# Nanobody Substitutions Against a Sigma Subunit

The target is the DNA-directed RNA polymerase specialized sigma subunit from Cytophaga, possibly one domain of it.

Target sequence: MKDINRTIVECIKNRQNEKALSYLYSHTLKKVKGYILSNSGTQDEANDIFQDAVIIFFKSVIENKFEDNLSVDAYLFTISKNLWINAAKRKRKLVHVDIEDQHLSAESYNQLDSMISAEKRKALDIAYSKLEDACRKLLGLVAYEKLSMKELQEKMQLSSENAAKTMHYRCKQSFHKIIKENSDLLNILKP

Starting nanobody, numbered sequentially along the chain: QVQLVESGGGLVQPGGSLRLSCAASGSSISFIPMGWYRQAPGKQRELVAHISSLGRTNYADSVKGRFTISRDNAKNTVYLQMNSLKPEDTAVYYCNELRLRILLLLLLLFGGGGSWGQGTQVTVSS

Every structure and every binding outcome below comes from a structure prediction model; none has been measured in an assay.

## S52T + R56Y + L100Y

True or false: S52T + R56Y + L100Y makes the starting design, the first running best, a weaker binder of the target.

Two substitutions sit in CDR2 and one in CDR3. In the running best, binder Ser52 only grazes target His103 and Glu145, Arg56 forms a salt bridge with target Glu145, and Leu100 nestles against target Tyr109, Leu112 and Met115.

Prediction: True, it becomes weaker, and the running best stays as it was. The model settles on no trustworthy placement for this variant, so its new contacts can't be read. One likely factor is R56Y, since tyrosine has no positive charge to offer Glu145, but the three changes are not separated.

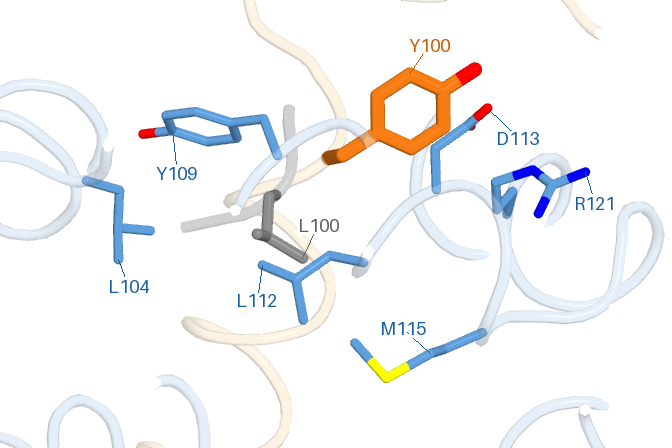
Close-up of L100Y near target Tyr109, Leu112 and Met115, with the old side chain gray, the new one orange and the target's residues blue. Only one of the repeated predictions is pictured each time, with dashes for its possible hydrogen bonds; the description keeps to bonds found in a majority of the models.

## S53E + Y59S + L105D

Claim: the S53E + Y59S + L105D variant is a better binder than the running best. Agree or disagree?

Binder Ser53, in CDR2, hydrogen-bonds to target Glu145 through both its backbone and its side chain. Tyr59, also in CDR2, brushes target Ala106 and Glu107. Leu105, in CDR3, rests on target Ala143.

Prediction: Disagree; it binds worse, and the running best is kept. Again the modelled pose is too uncertain to give contacts. S53E probably hurts by placing a negative charge where the binder meets Glu145, which is negative too, though the other two substitutions may share the blame.

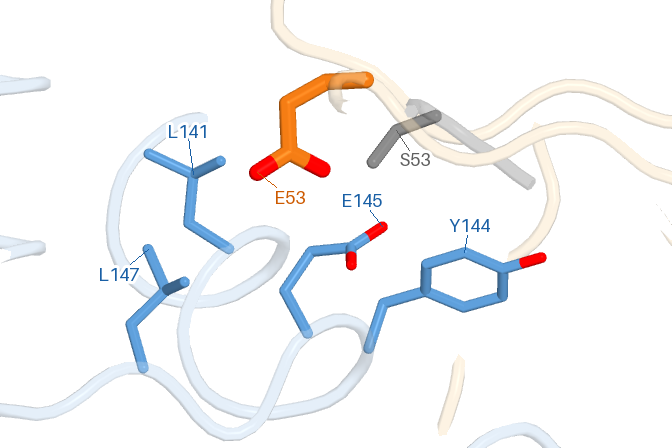
Close-up of S53E near target Leu141, Tyr144 and Glu145.

## S52D + L104V + F110S + G114N

For binding to the target, is the S52D + L104V + F110S + G114N variant an upgrade or a downgrade?

Binder Ser52 has only its light touch on target His103 and Glu145. The other three positions are in CDR3: Leu104 sits among target Gln51, Ile55, Met115 and Ile116, Phe110 lies against target Ile179, Leu186 and Leu189, and Gly114 has no lasting contact.

Prediction: A downgrade, so the running best does not change. No reliable pose emerges to show what the new residues touch. A plausible reason is F110S, which swaps a large greasy ring for a small polar side chain beside three greasy target residues.

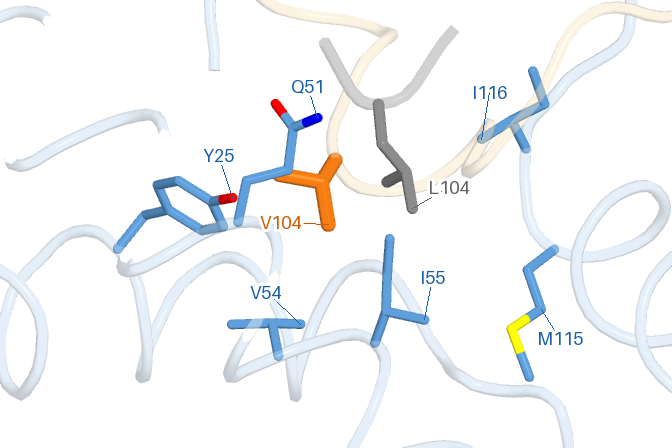
Close-up of L104V near target Gln51, Ile55, Met115 and Ile116.

## F31T + N58G + R99P + I102L

Is the F31T + N58G + R99P + I102L variant worth synthesizing if the goal is tighter predicted binding?

Binder Phe31, in CDR1, covers target Arg136, Lys137 and Leu141. Asn58, in CDR2, touches target Ser105, and its side chain hydrogen-bonds to the backbone of target Ala106. In CDR3, Arg99 forms a salt bridge with target Asp125, while Ile102 fits among target Tyr128, Leu139, Ala143 and Tyr144.

Prediction: No, it probably binds worse, and the running best carries on. The model can't place this variant with confidence. Proline can't replace the charge that Arg99 brings to Asp125, which may be part of the cost, but the loss can't be divided among the four substitutions.

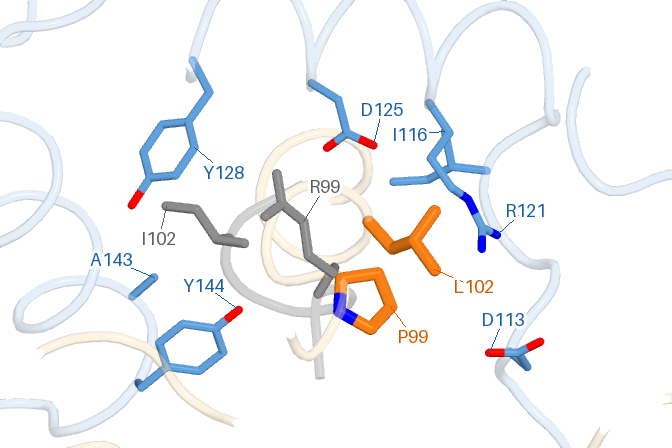
Close-up of I102L and R99P, with the variant laid onto the earlier design's pose, near target Asp125, Tyr128, Ala143 and Tyr144.

## F31N + S52T + N58G + L108P

Is binding to the target worse or better with F31N + S52T + N58G + L108P?

Binder Phe31, Ser52 and Asn58 hold the contacts already described, with target Arg136, Lys137 and Leu141, with His103 and Glu145, and with Ser105 and Ala106. Leu108, in CDR3, leans on target Tyr25 and Asn47.

Prediction: Worse, and the running best stands. The pose is once more unresolved. N58G removes the side chain that reaches Ala106, a likely loss, but it comes bundled with three other changes.

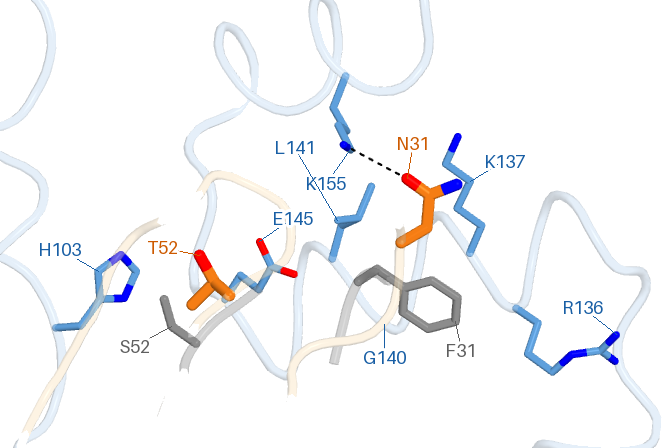
Close-up of F31N and S52T near target Arg136, Lys137, Leu141 and Glu145.

## R101Y + I102L + G111Q + G112W

Estimate whether R101Y + I102L + G111Q + G112W improves, impairs, or maintains binding.

All four substitutions fall in CDR3. Binder Arg101 is busy: it has a salt bridge with target Asp52, hydrogen bonds involving Gln51 and Gln102, and packing against Ile55, Gln102, Ala143 and Tyr144, but it also sits near the like-charged Lys146. Ile102 contacts target Tyr128, Leu139, Ala143 and Tyr144. Gly111 touches nothing steadily, and Gly112 merely grazes Tyr25.

Prediction: Likely improves, and by a large margin, so this variant becomes the running best. The binder shifts to a new pose, and none of the four new side chains shows a steady contact in it. Binder Arg99 gains target Tyr128, while several neighboring leucines lose contacts. The contacts don't explain the gain, and it can't be assigned to any one substitution.

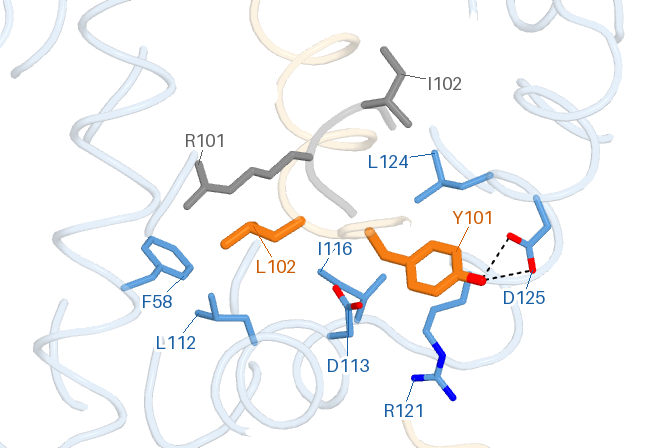
Close-up of R101Y and I102L, with the old binder laid onto the new pose, near target Phe58, Asp113, Arg121 and Asp125.

## S28N + S53I + L107M

True or false: S28N + S53I + L107M makes the binder a weaker binder of the target.

Binder Ser28, in CDR1, and Leu107, in CDR3, have no steady target contact. Ser53, in CDR2, bonds to target Glu145 through backbone and side chain.

Prediction: False, it becomes a stronger binder, and it is the new running best. Ile53 keeps the backbone hydrogen bond to Glu145 and adds packing against target Leu141, Glu145 and Lys155. Met107 now meets target Phe175, and Asn28 just reaches Lys137. Elsewhere, binder Arg56 pairs with target Glu100. The larger, greasier side chain at 53 probably helps by covering more of the target, though the three substitutions are tested only together.

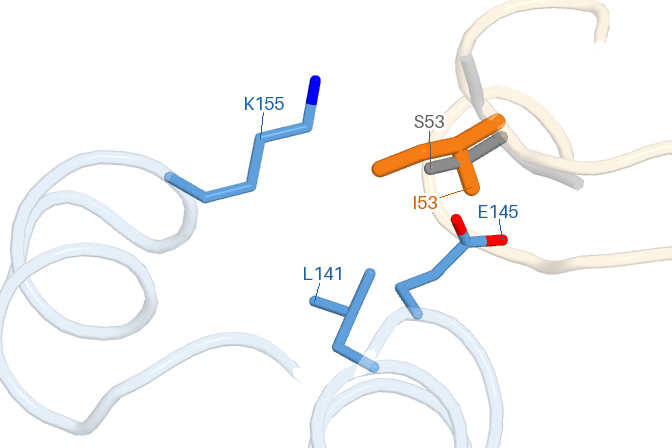
Close-up of S53I near target Leu141, Glu145 and Lys155.

## F31D + L100F + L109K

Claim: the F31D + L100F + L109K variant is a better binder than the running best. Agree or disagree?

In the running best, binder Phe31 lies over target Lys137 and Lys155. Leu100 contacts target Ile55, Tyr109 and Leu112, with a backbone hydrogen bond to Tyr144. Leu109, in CDR3, rests on target Leu21 and Pro191.

Prediction: Disagree; it binds worse, and the running best is unchanged. Yet the new contacts look attractive: Asp31 forms salt bridges with Lys137 and Lys155, Lys109 forms one with target Glu18, and Phe100 touches more residues than leucine did. Against that, binder Arg56 loses its salt bridge with Glu100, and Ser27 its hydrogen bond to Asp133. Those losses may outweigh the gains, but the contacts alone don't settle it.

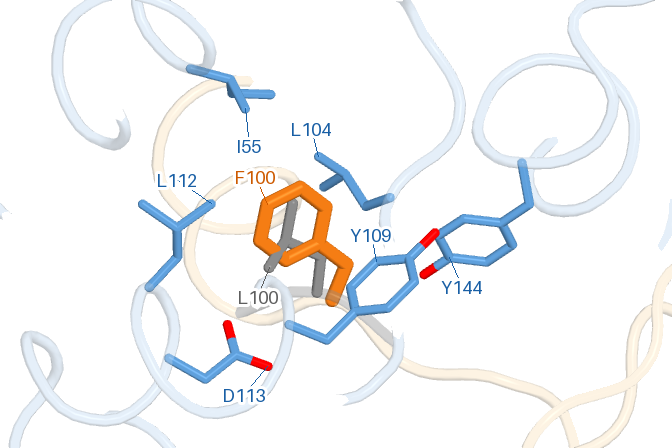
Close-up of L100F near target Ile55, Tyr109, Leu112 and Tyr144.

## N28S + L102I + M107L + W112G

For binding to the target, is the N28S + L102I + M107L + W112G variant an upgrade or a downgrade?

Binder Asn28 grazes target Lys137, Leu102 sits against Ile55 and Phe58, and Met107 meets Phe175. Trp112 has the broadest reach: it hydrogen-bonds to target His176 and packs against His176, Ile179, Leu186, Leu189, Lys190 and Pro191.

Prediction: A downgrade, and a large one; the running best remains. The model gives no dependable pose. Glycine has no side chain to replace the broad tryptophan surface, which is a likely cause, although three other positions change too.

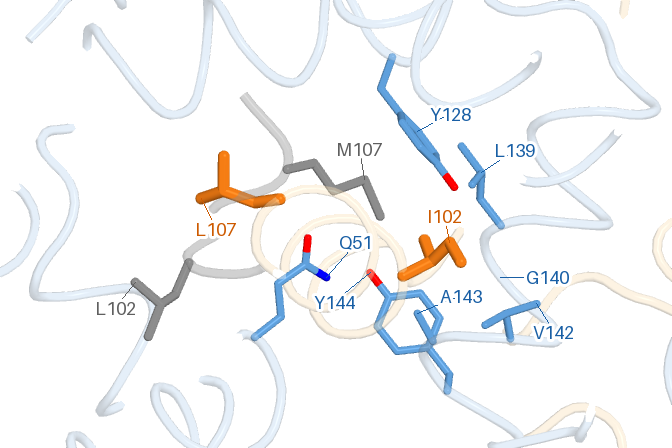
Close-up of L102I and M107L, with the variant laid onto the earlier design's pose, near target Tyr128, Leu139, Ala143 and Tyr144.

## P33N + N58G + L109K

Is the P33N + N58G + L109K variant worth synthesizing if the goal is tighter predicted binding?

Binder Pro33, in CDR1, rests on target Tyr144. Asn58 still holds Ser105 and the backbone of Ala106, and Leu109 still covers Leu21 and Pro191.

Prediction: No, it probably binds far worse, and the running best is retained. Asn33 trades Tyr144 for a side-chain hydrogen bond to the backbone of target Gly140, Gly58 touches nothing steadily, and Lys109 moves to Tyr25. Losing the Asn58 side chain probably costs contacts that glycine can't make. Arg56 also loses its salt bridge with Glu100.

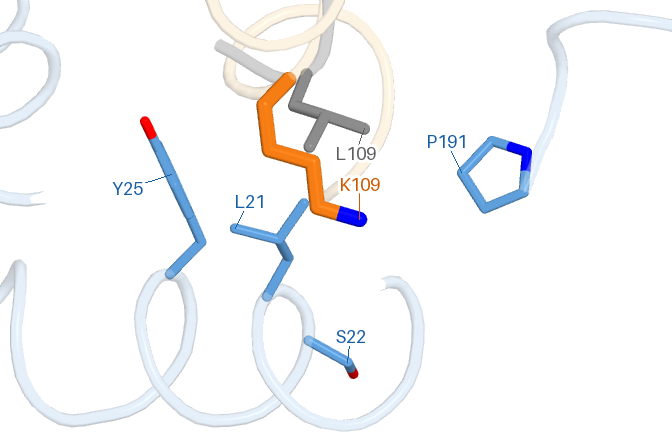
Close-up of L109K near target Leu21, Tyr25 and Pro191.

## F31T + P33N + R99N + W112G

Is binding to the target worse or better with F31T + P33N + R99N + W112G?

Binder Phe31 covers target Lys137 and Lys155, and Pro33 touches Tyr144. Arg99 pairs with Asp125 and lies against Tyr128, while Trp112 spans the patch from His176 to Pro191.

Prediction: Worse, by a wide margin, leaving the running best in place. No pose can be trusted here. The four substitutions together remove two aromatic side chains and one positive charge from the interface, a likely but undivided cause.

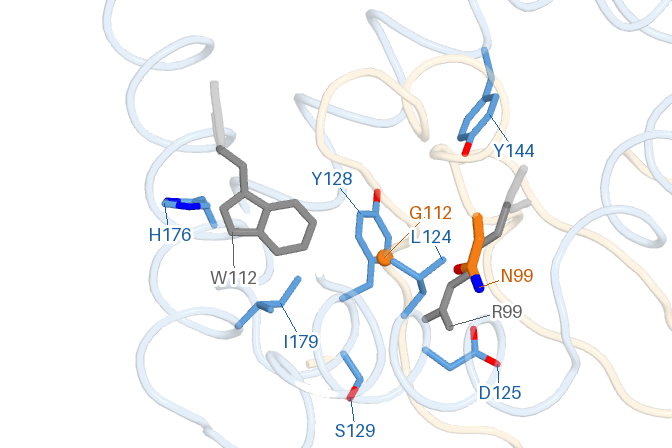
Close-up of W112G and R99N, with the variant laid onto the earlier design's pose, near target Asp125, Tyr128, His176 and Ile179.

## R99L + L100F + L109K

Estimate whether R99L + L100F + L109K improves, impairs, or maintains binding.

Binder Arg99 holds its salt bridge with target Asp125 and its contact with Tyr128. Leu100 sits among Ile55, Tyr109 and Leu112, and Leu109 covers Leu21 and Pro191.

Prediction: Likely impairs, and strongly; the running best is not replaced. The pose shifts. Leu99 now touches target Ile99, Tyr109, Leu112 and Asp113, Phe100 turns to Tyr128 and Gly140, and Lys109 meets Tyr25. Leucine can't keep a salt bridge with Asp125, which probably matters, but all three changes may contribute.

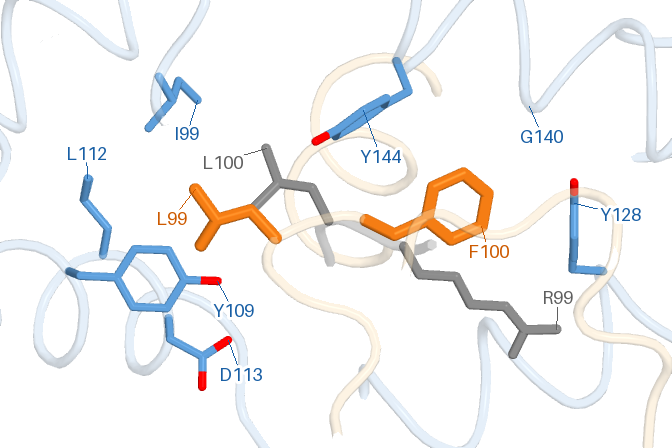
Close-up of L100F and R99L near target Tyr109, Leu112, Tyr128 and Gly140.

## L102S + L103Y + F110S

True or false: L102S + L103Y + F110S makes the binder a weaker binder of the target.

Binder Leu102 sits against target Ile55 and Phe58. Leu103 contacts Gln51, Ile55, Ala143 and Tyr144, and Phe110 now rests on Asn47.

Prediction: True, it becomes much weaker, and the running best holds. Ser102 only skims Leu112, Asp113 and Ile116. Tyr103 keeps Gln51 and Ala143 but drops Ile55 and Tyr144, while Ser110 touches Tyr25 and Asn47. Small, polar serine is probably a poor stand-in for leucine beside Ile55 and Phe58, though the variant doesn't isolate it.

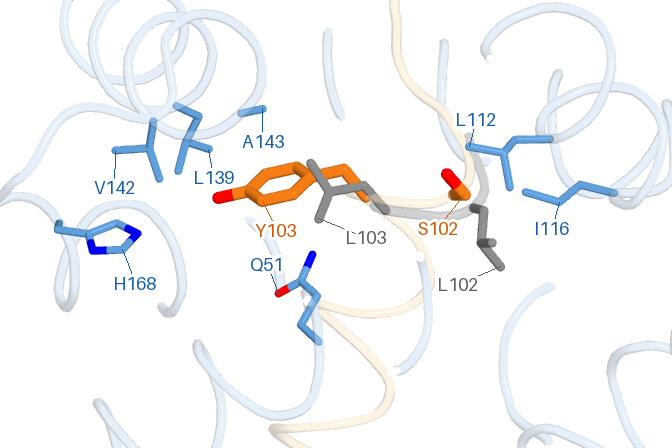
Close-up of L103Y and L102S near target Gln51, Leu112, Ile116 and Ala143.

## N28E + I53V + L106Y + M107H

Claim: the N28E + I53V + L106Y + M107H variant is a better binder than the running best. Agree or disagree?

Binder Asn28 grazes target Lys137, Ile53 packs near Leu141, Glu145 and Lys155, and Met107 touches Phe175. Leu106, in CDR3, is surrounded by target Leu21, Tyr25, Gln51, Val54 and Ile55.

Prediction: Disagree; it binds far worse, so the running best persists. The placement is too doubtful to interpret. Tyrosine is bulkier and more polar than leucine, so it may suit the mostly greasy surroundings of position 106 poorly, but this remains a guess among four changes.

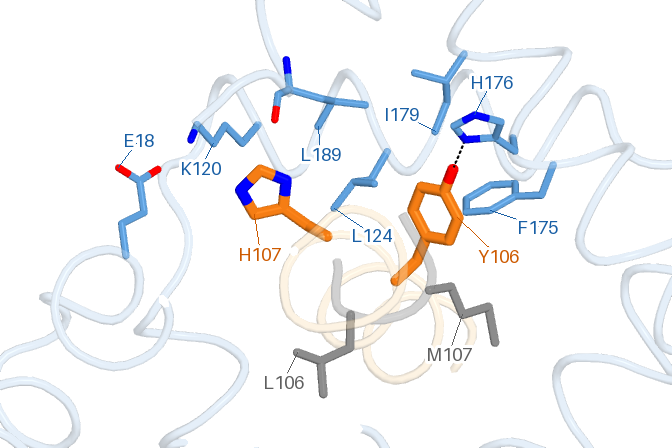
Close-up of L106Y and M107H near target Leu124, Phe175, His176 and Ile179.

## I32L + S52E + Y101R + F110P

For binding to the target, is the I32L + S52E + Y101R + F110P variant an upgrade or a downgrade?

Binder Ile32, in CDR1, touches target Lys137, Ser52 grazes Glu145, and Phe110 rests on Asn47. Tyr101 now has a rich set of contacts: hydrogen bonds to Asp113 and Asp125, and packing that also takes in Ile116, Arg121 and Leu124.

Prediction: A downgrade, again a large one, and the running best stays. Arg101 does gain salt bridges with Asp113 and Asp125, but it also lies against the like-charged Arg121. Glu52 bonds to His103 yet sits near the negative Glu145. That repulsion may offset the gains; the pose also shifts, so no single cause stands out.

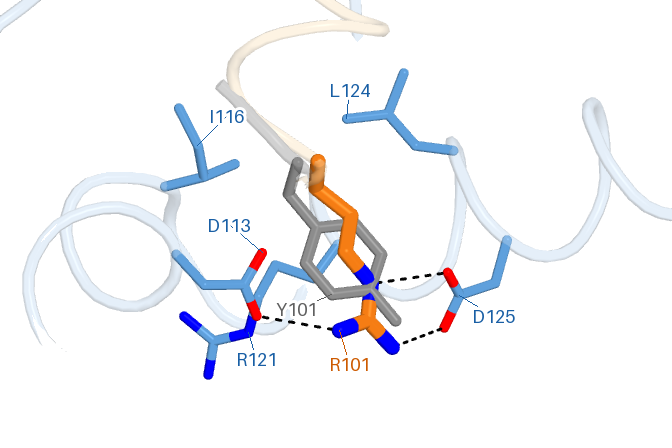
Close-up of Y101R near target Asp113, Arg121, Leu124 and Asp125.

## Y59S + L103Y + L104P + L106V

Is the Y59S + L103Y + L104P + L106V variant worth synthesizing if the goal is tighter predicted binding?

Binder Tyr59 barely meets target Ala106. Leu103 and Leu106 hold the contacts described above, and Leu104 now sits among target Leu124, Tyr128 and Phe175.

Prediction: No, it probably binds far worse, and the running best is kept. The model offers no firm pose. Three neighboring leucines change at once, and the smaller proline and valine probably fill less of the greasy contact area.

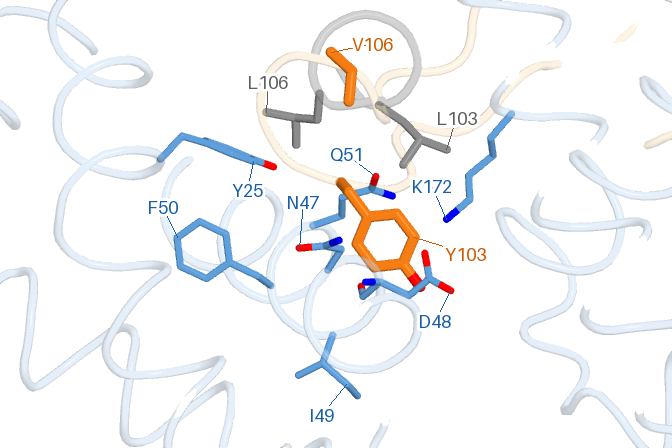
Close-up of L103Y and L106V, with the variant laid onto the earlier design's pose, near target Tyr25, Asn47 and Gln51.

## R56S + L98R + L106I

Is binding to the target worse or better with R56S + L98R + L106I?

Binder Arg56 forms a salt bridge with target Glu100 and hydrogen-bonds to His103. Leu98, in CDR3, rests on Tyr109 and Tyr144, and Leu106 keeps its five neighbors.

Prediction: Worse, and far so; the running best is untouched. Ser56 has no steady contact. Arg98 keeps Tyr109 and gains a salt bridge with Asp113, but loses Tyr144. Ile106 retains all five of leucine's contacts, so nothing there points to a cause. The uncharged Ser56 can't pair with Glu100, a more likely source of the loss.

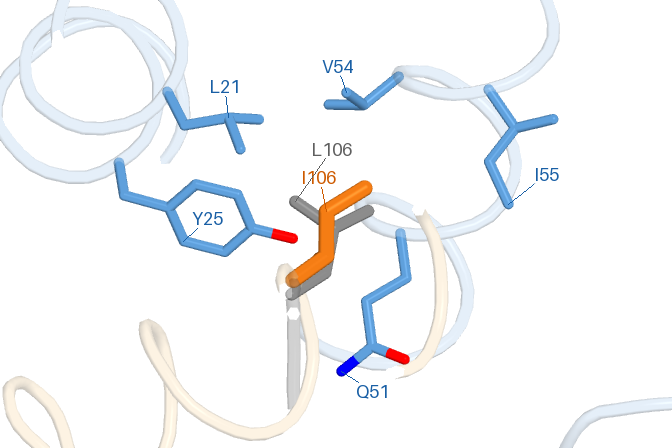
Close-up of L106I near target Leu21, Tyr25, Gln51, Val54 and Ile55.

## Y59H + L98F + L108N

Estimate whether Y59H + L98F + L108N improves, impairs, or maintains binding.

Binder Tyr59 grazes target Ala106, Leu98 touches Tyr109 and Tyr144, and Leu108 lies against Phe175, Ile179 and Leu189.

Prediction: Likely impairs, by a large margin, so the running best is carried through. The pose shifts. His59 has no steady contact, Phe98 keeps only Tyr109, and Asn108 merely skims Gln51, Phe175, His176 and Ile179. Polar asparagine probably fits this greasy patch less well than leucine, though the other changes may add to the loss.

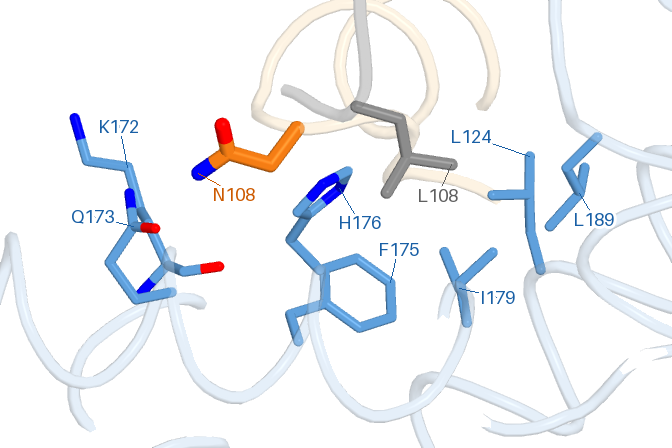
Close-up of L108N near target Phe175, His176, Ile179 and Leu189.

## The Overall Best

The overall best is the S28N + S53I + L107M variant, built on R101Y + I102L + G111Q + G112W. It is predicted to bind far better than the starting design, with moderate confidence in its modelled interface.

Final sequence: QVQLVESGGGLVQPGGSLRLSCAASGSNISFIPMGWYRQAPGKQRELVAHISILGRTNYADSVKGRFTISRDNAKNTVYLQMNSLKPEDTAVYYCNELRLYLLLLLMLLFQWGGSWGQGTQVTVSS

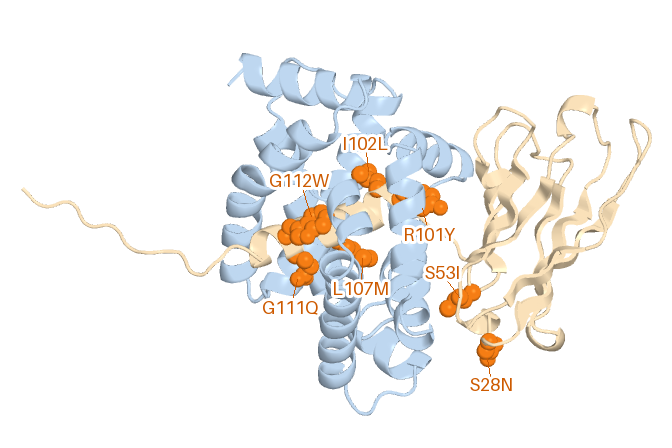
The whole final complex, with the target pale blue, the binder pale orange, and the side chains that differ from the start shown as orange spheres.

## What This Target Wants from a Binder

The predictions favor a greasy CDR3 set against the target's helices. Leucines at binder positions 98, 100, 102, 103, 104, 106, 108 and 109 all meet the target in the final model, and every variant that replaces one of them there ranks lower. Polar or charged replacements such as L102S, L108N and L109K look unpromising, but each is tested alongside other changes. L106I keeps its contacts, so isoleucine there remains an open question.

Position 112 appears to want a broad aromatic side chain: tryptophan covers the target from His176 to Pro191, and both variants that return it to glycine fall far behind. Position 101 favors tyrosine over arginine in this pose, despite the acidic residues nearby.

Charge seems to matter at two places. Arg99 pairs with target Asp125, and Arg56 pairs with Glu100; every variant that replaces either ranks lower. Near target Glu145, the predictions favor a greasy side chain at position 53, and added negative charge at 52 or 53 is best avoided.

At the edges, keep Phe31 over Lys137 and Lys155, Pro33 against Tyr144, and Asn58 near Ser105 and Ala106. Asp31 shows that a new salt bridge does not guarantee a better prediction. Since no substitution is tested alone, each of these lessons is a lead to check one change at a time.